A lone tryptophan sits among arginines, acidic side chains and exposed glycines at the site examined here, on a protein-tyrosine-phosphatase from Hyphomicrobiales. Every structure and binding outcome below is computed, and none comes from an experiment.

Target sequence: MTEPKIVAFVCLHGSAKSLIAAEYFSRLAQARGLELSGTTSGPEPDAEVPSNVIEGLLGRGIDARHRVPERVSAPALARAGHIVSFGCDLDGFVGANRAIERWDDCPAVSDDFDIAWTFITGRVGQLFDRLTAEV

Starting minibinder, 66 residues: QLSGFTAEEIIFIQYIPGDPKMAERSYKLRLKYLLKKAKSGKAKKKAKKRAKKALKLGLKLHKKNN

Backbone model:
Amino acid sequence: MTEPKIVAFVCLHGSAKSLIAAEYFSRLAQARGLELSGTTSGPEPDAEVPSNVIEGLLGRGIDARHRVPERVSAPALARAGHIVSFGCDLDGFVGANRAIERWDDCPAVSDDFDIAWTFITGRVGQLFDRLTAEV
Amino acid sequence: QLSGFTAEEIIFIQYIPGDPKMAERSYKLRLKYLLKKAKSGKAKKKAKKRAKKALKLGLKLHKKNN
């Protein structure tokens, strides 16, 4: 069993919940000098990242203006060591026995960015600690 | 020196965009967020001071690392 190199975060549109999670996870890894990263995708990707997400992330020092929401792909998910879903259906993209961590209770980013940020960064922090085995 | 900053502040300091125009926009958006949370004029003044300190340090660290 190898240590996961990629954590795939997936939400319906690949442009809000999963983007926030991946950006935060990747920065936690970078701060520790670890070769881990988070990715973002969705089965029904938006054409662009919503302006409220761009502004919310920029207020946290994260520049997401160049990000283009990506369609989820089975090869990319197969390469991921861990998959987190924000309630989207991944049938047809993963094998029937693939374990998926589900955060279906994540508040909608469009309702309140600050509340969603707090939820997502809390869950991502806990996940990061589990995957890196705090030493 | 990052001593005395919160985890959220540290992310802002370490990852603020290097482009001055984007750094200023990032700072303004962070300030808007912090002032929304402040419940008094005194708290608003404190939030402004900390946000400026974080911005200056972030720009200094970006310049030093490049």

The binder presents two helices. On helix 1, Glu8 and Phe12 meet target Arg60, while Ile11, Tyr15 and Pro17 rest against target Tyr24, Arg27 and Leu58, respectively. Helix 2 runs across target Glu55, Leu58 and Gly59 toward Asp114, near the tryptophan, Trp117. All mutations are in the binder and are made on the working design, the best one so far.

## Design 1

p.Tyr15Phe/p.Met22Glu is predicted to boost binding greatly over the start. Without its hydroxyl, the helix 1 ring keeps its contact with target Arg27 and adds Gln30. On helix 2, Glu22 trades methionine's packing against target Leu58 and Arg65 for a salt bridge to Arg65, though binder Arg25 now lies near that same positive charge. The bridge plausibly helps, but neither mutation is tested alone. Both enter the working design.

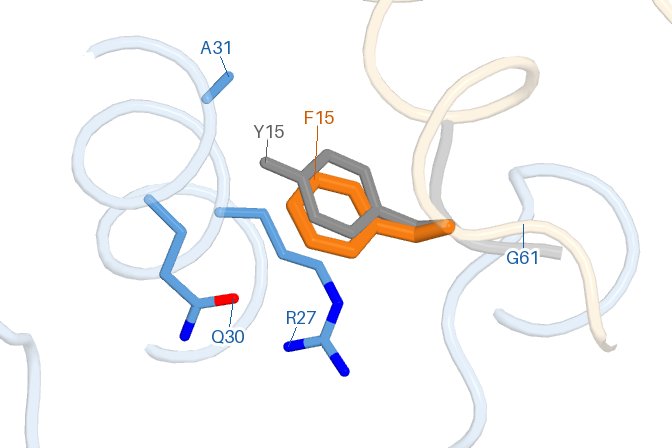
p.Tyr15Phe, with the old side chain in gray, the new one in orange, and target Arg27, Gln30, Ala31 and Gly61 in blue. In every panel, a dashed line is a polar contact in that particular model; some don't hold up in repeat predictions, and the text doesn't count them.

## Design 2

p.Glu8Trp/p.Glu22Gln/p.Ser26Arg scores far below the working design and has no reliable placement on the target. In the working design, binder Glu8 forms a salt bridge with target Arg60 and a hydrogen bond with Trp117, while binder Ser26 hydrogen-bonds to the backbone of target Leu58. Removing two acids that face arginines, or crowding the serine's position, could explain the loss.

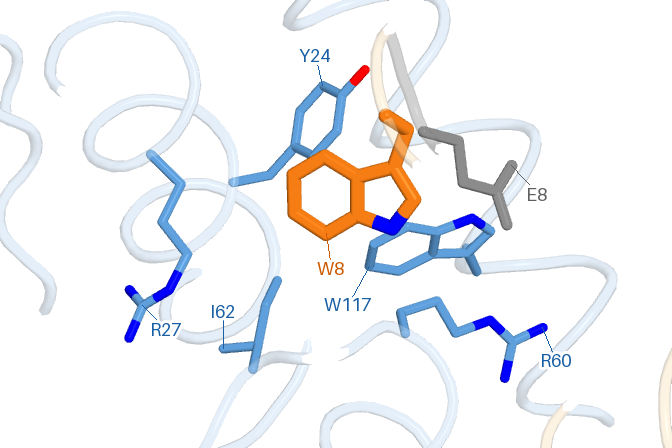
p.Glu8Trp laid onto the earlier pose, beside target Tyr24, Arg60 and Trp117.

## Design 3

With p.Arg30Leu, predicted binding is essentially unchanged. The helix 2 arginine lies against target Gly59, which leucine only grazes. Binder Phe12 picks up Gly59, while binder Glu8 loses its bridge to target Arg60, and binder Arg25 and Ser26 lose their packing with target Leu58. The arginine seems dispensable, but with no gain the working design keeps it.

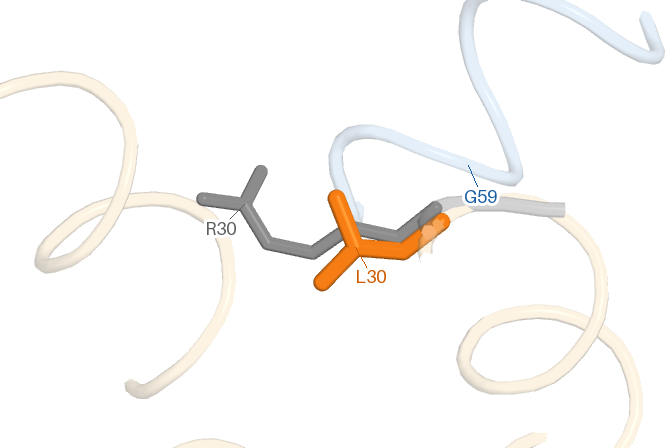
p.Arg30Leu next to target Gly59.

## Design 4

p.Glu8Asp/p.Ser26Val is expected to be a much weaker binder. Aspartate, one methylene shorter than glutamate, hardly reaches target Arg60 and Trp117. Valine has no hydroxyl for the backbone of target Leu58 and only brushes that residue. Binder Phe15 also moves from target Arg27 and Gln30 to Leu58, Gly61 and Asp63. Either mutation could be responsible, and neither is kept.

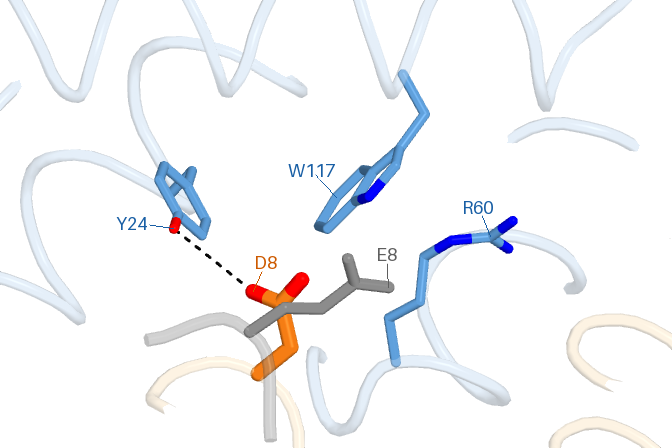
p.Glu8Asp with target Tyr24, Arg60 and Trp117.

## Design 5

p.Glu8Leu/p.Gln14Lys/p.Leu29Met is predicted to diminish binding sharply, leaving no dependable model of the complex. Leucine cannot reproduce binder Glu8's polar bonds to target Arg60 and Trp117. The other mutations replace binder Gln14, which touches target Ala31, and binder Leu29, which covers target Glu55 and Leu58, so the cause stays unresolved.

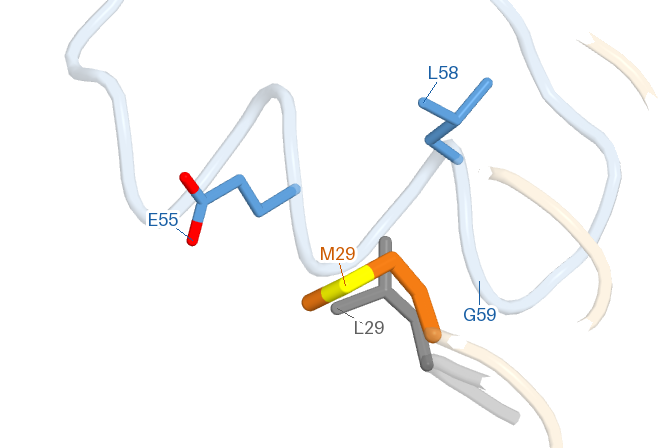
p.Leu29Met near target Glu55, Leu58 and Gly59.

## Design 6

The combination p.Ala7Asp/p.Glu8Pro/p.Phe15Ile scores far below the working design, and its pose is uncertain. Binder Ala7 has only marginal contact with target Tyr24 to lose. Proline, however, removes the acid facing target Arg60 and may disturb helix 1, while isoleucine takes away the flat ring beside target Arg27 and Gln30.

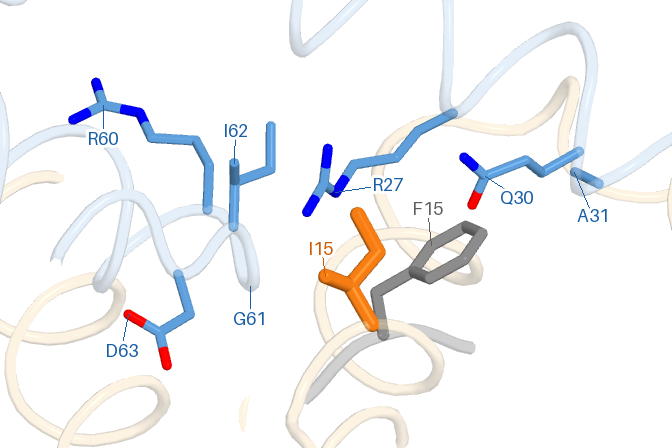
p.Phe15Ile overlaid on the earlier pose, with target Arg27, Gln30, Gly61 and Asp63.

## Design 7

On its own, p.Lys37Ala is predicted to diminish binding greatly. Neither side chain at this helix 2 position makes a lasting contact with the target, yet the pose shifts and binder Glu8 loses its salt bridge to target Arg60. The effect appears indirect, and the local contacts do not explain it. The working design is unchanged.

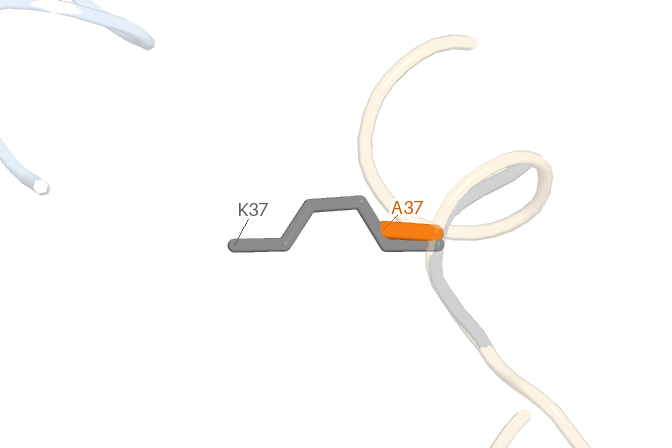
p.Lys37Ala with the old binder laid onto the new pose, and no target residue close enough to draw.

## Design 8

p.Glu8Lys/p.Glu22Ala/p.Lys36Glu is expected to give a far weaker binder, with no trustworthy docking. Each original residue forms a salt bridge, to target Arg60, Arg65 and Asp114, respectively. Alanine removes one pairing and the two charge reversals would make the others repulsive, so poor charge matching is a likely explanation.

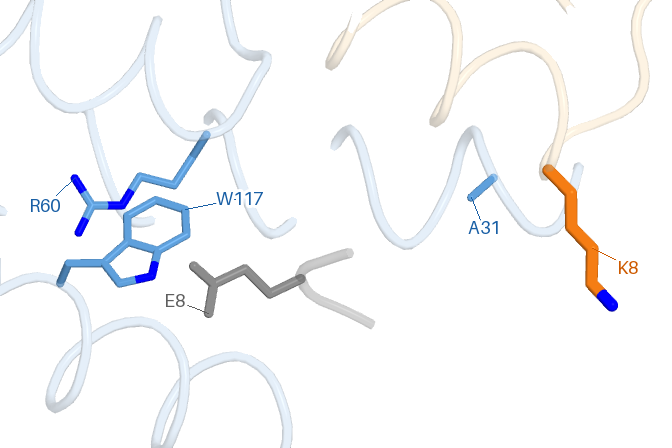
p.Glu8Lys placed on the earlier pose, near target Ala31, Arg60 and Trp117.

## Design 9

p.Gln14Phe/p.Ser26Leu scores far below the working design. No convincing complex emerges, so only the old contacts offer clues. Phenylalanine adds bulk where binder Gln14 meets target Ala31. Leucine replaces a small side chain within hydrogen-bonding distance of the target's Leu58 backbone, where room may be scarce.

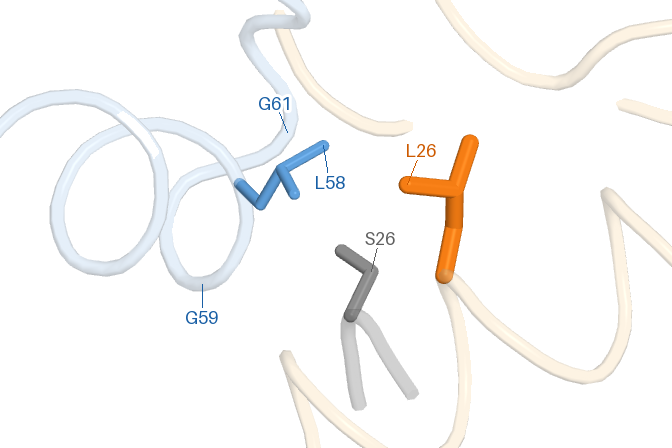
p.Ser26Leu beside target Leu58, Gly59 and Gly61.

## Design 10

The single mutation p.Phe15Thr is predicted to diminish binding severely, and the binder no longer settles into a reliable pose. Phenylalanine offers a broad face to target Arg27 and Gln30. Threonine is small, polar and less suited to a helix, so the loss suggests that this position needs a substantial packing surface.

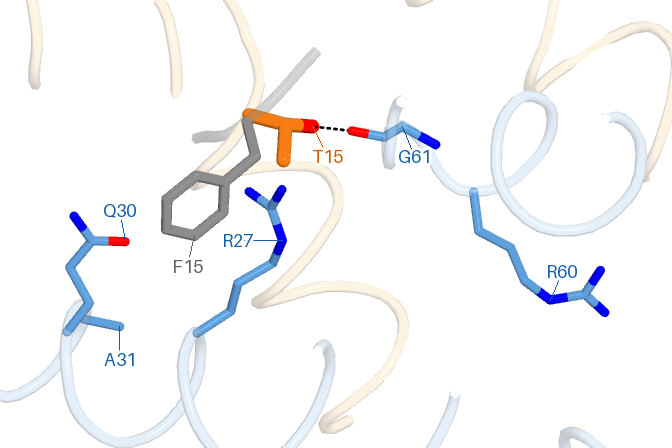
p.Phe15Thr among target Arg27, Gln30, Ala31, Arg60 and Gly61.

## Design 11

With p.Glu22Asn/p.Tyr33Lys, a much weaker binder is expected, and its placement is unresolved. Asparagine gives up the charge that pairs with target Arg65. On helix 2, binder Tyr33 lies against target Arg60 and Asp114; lysine might suit the aspartate, but it removes the ring and could repel the arginine. The two effects cannot be separated.

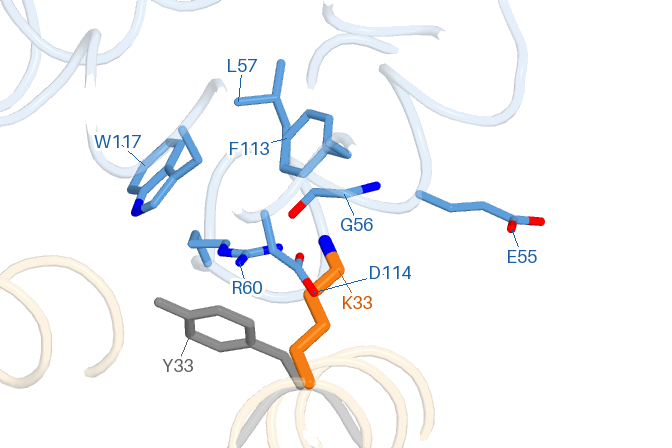
p.Tyr33Lys superimposed on the earlier pose, with target Glu55, Arg60, Asp114 and Trp117.

## Design 12

p.Ala7Ser/p.Phe15Trp/p.Glu22Asp scores far below the working design and yields no credible pose. Although each swap is chemically conservative, tryptophan may be too large beside target Arg27 and Gln30, and aspartate may fall short of target Arg65. Serine, replacing an alanine that skims target Tyr24, is also a poorer helix former.

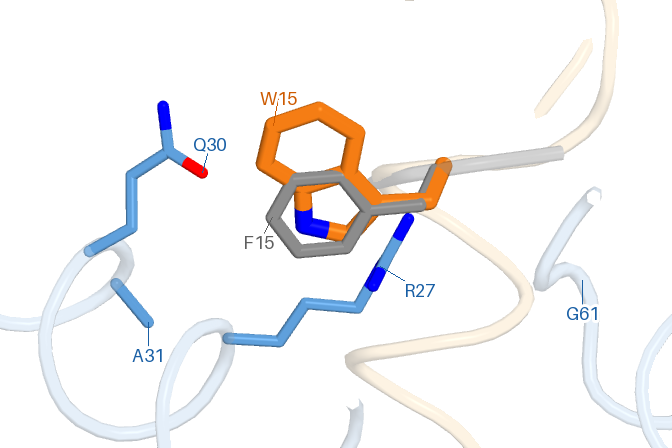
p.Phe15Trp by target Arg27, Gln30, Ala31 and Gly61.

## Design 13

Together, p.Arg25Met/p.Lys36Glu are predicted to diminish binding greatly, with the new contacts too uncertain to read. Methionine removes a positive charge near target Arg65, but also binder Arg25's salt bridge to target Glu55. Glutamate puts an acid where binder Lys36 pairs with target Asp114. Any relief from repulsion is apparently outweighed.

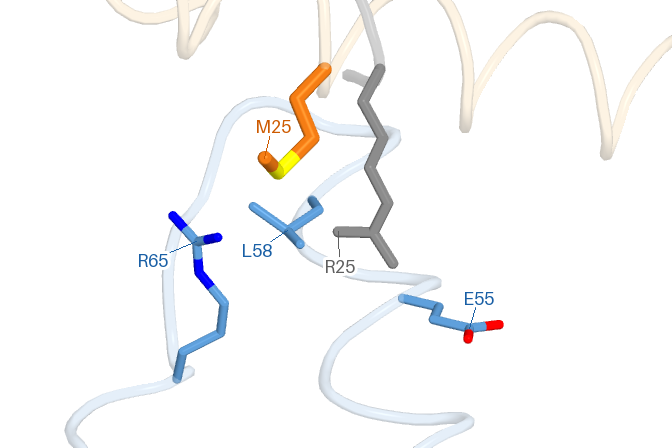
p.Arg25Met with target Glu55, Leu58 and Arg65.

## Design 14

p.Glu8Ile/p.Leu29Asn/p.Arg30Tyr is expected to be a far weaker binder and cannot be placed reliably. Isoleucine removes the charge facing target Arg60, asparagine offers less nonpolar surface to target Leu58, and tyrosine puts a rigid ring where arginine meets target Gly59. Any of these may contribute.

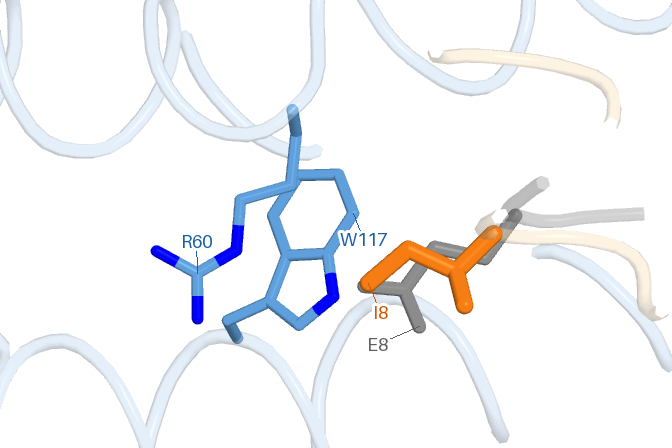
p.Glu8Ile laid onto the earlier pose, beside target Arg60 and Trp117.

## Design 15

p.Glu8Asp/p.Gln14Phe/p.Glu22Thr scores below the working design. Binder Asp8 loses target Arg60 and only skims Trp117, and binder Phe14 does not keep glutamine's contact with target Ala31. Binder Thr22 still touches target Arg65, with a hydrogen bond replacing the salt bridge. A new contact between binder Phe12 and target Gly61 seemingly fails to offset these losses.

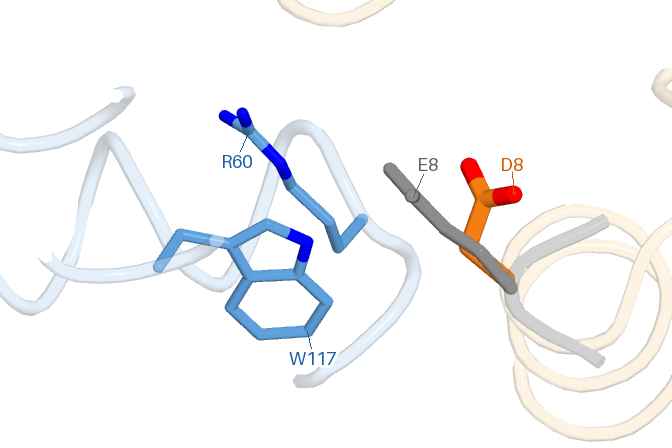
p.Glu8Asp near target Arg60 and Trp117.

## Design 16

p.Pro17Ala/p.Gly18Lys/p.Ser26Ala is predicted to boost binding greatly. Binder Ala17 gives up proline's contact with target Leu58, and position 18 makes no steady contact before or after. Binder Ala26 stays against Leu58 without serine's hydrogen bond. Meanwhile, binder Ile11 gains target Gly61, and binder Phe15 leaves target Arg27 and Gln30 for Leu58 and Gly61.

All three replacements favor a helix more than the originals do, so better-formed helices may seat the nonpolar face more snugly. No single mutation can take the credit, and all three join the working design.

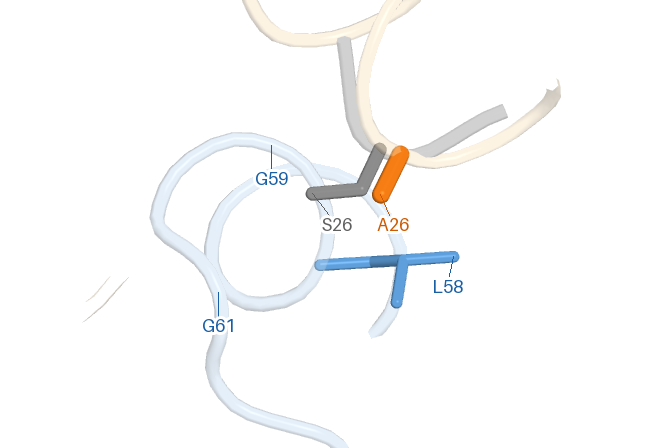
p.Ser26Ala alongside target Leu58, Gly59 and Gly61.

## Design 17

p.Lys37Ala scores above the updated working design and is carried forward. Position 37 still has no steady target contact, but binder Tyr33, a helical turn away, gains one with target Gly59. The same mutation brings a large predicted loss in design 7, so its effect appears to depend on the surrounding sequence, perhaps through how helix 2 sits.

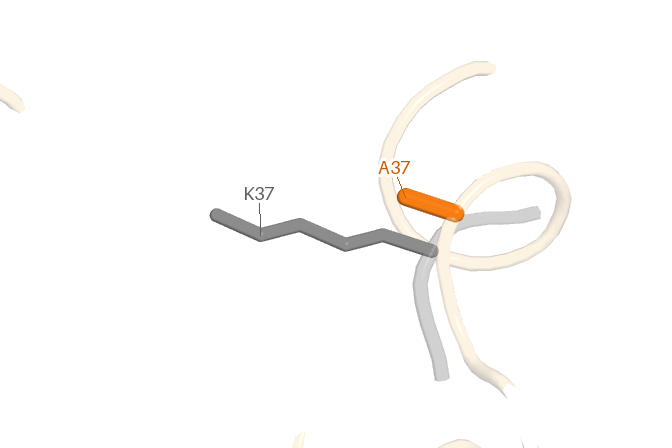
p.Lys37Ala, with no target residue near enough to show.

## Design 18

p.Glu8Asp/p.Ala26Glu is expected to make a much weaker binder, without a dependable pose. The first mutation shortens the acid that reaches target Arg60 and Trp117. The second puts a long, charged side chain where a methyl group meets target Leu58, probably a poor fit.

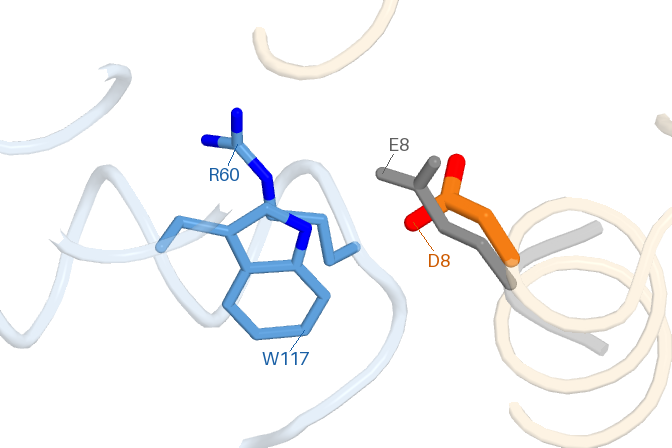
p.Glu8Asp overlaid on the earlier pose, with target Arg60 and Trp117.

## Design 19

Alone, p.Glu8Asp is predicted to diminish binding. The salt bridge to target Arg60 disappears, and only faint contact with Arg60 and Trp117 remains. Since the charge is the same, glutamate's reach probably matters. The larger drop in design 18 also suggests an added cost from binder Glu26. The working design keeps Glu8.

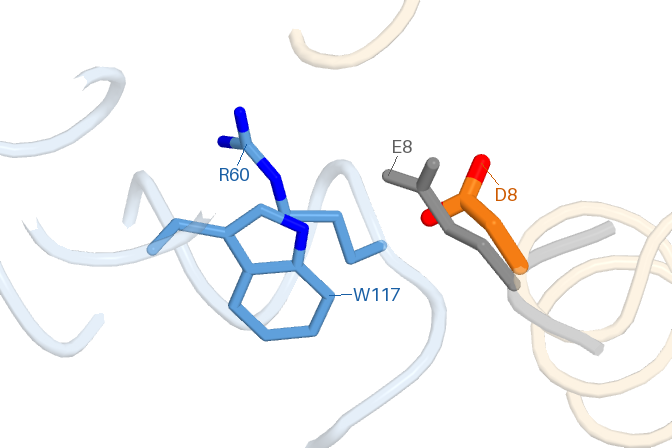
p.Glu8Asp beside target Arg60 and Trp117.

## What the target wants

The overall best is design 17, which carries p.Tyr15Phe/p.Pro17Ala/p.Gly18Lys/p.Met22Glu/p.Ser26Ala/p.Lys37Ala. It scores far above the start, and its interface is predicted with confidence.

Final sequence: QLSGFTAEEIIFIQFIAKDPKEAERAYKLRLKYLLKAAKSGKAKKKAKKRAKKALKLGLKLHKKNN

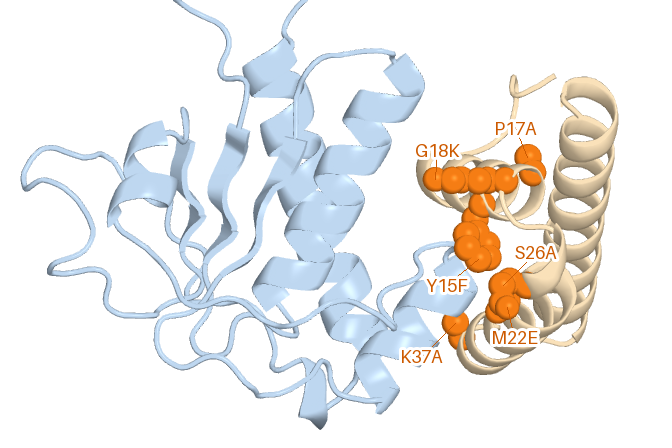
The whole final complex, with the target in pale blue, the binder in pale orange and the side chains that differ from the start as orange spheres.

The predictions favor a glutamate at binder position 8, long enough to reach target Arg60 and Trp117, and another at position 22, paired with target Arg65. The evidence is firmer for Glu8, because position 22 only changes alongside others.

They also favor nonpolar cover over the target's stretch from Leu58 to Ile62. Binder Phe15 lies on target Leu58 and Gly61, and binder Ile11 spans target Tyr24, Arg27, Gly61 and Ile62. The binder's small Ala26 and its Leu29 meet target Leu58, while its Phe12 and Tyr33 rings rest against target Arg60. Ile11 and Phe12 are never varied, so their case rests on contacts alone. Helix-friendly residues at binder positions 17, 18 and 26 are favored as a group, and Ala37 helps only with that group present. Position 30 tolerates leucine where tested.

The changes to avoid, by these predictions, are a shorter acid at binder position 8 and a small polar residue such as threonine at 15. Combined mutations also argue, less directly, against bulk at 26 and against removing or reversing the negative charges that face the target's arginines.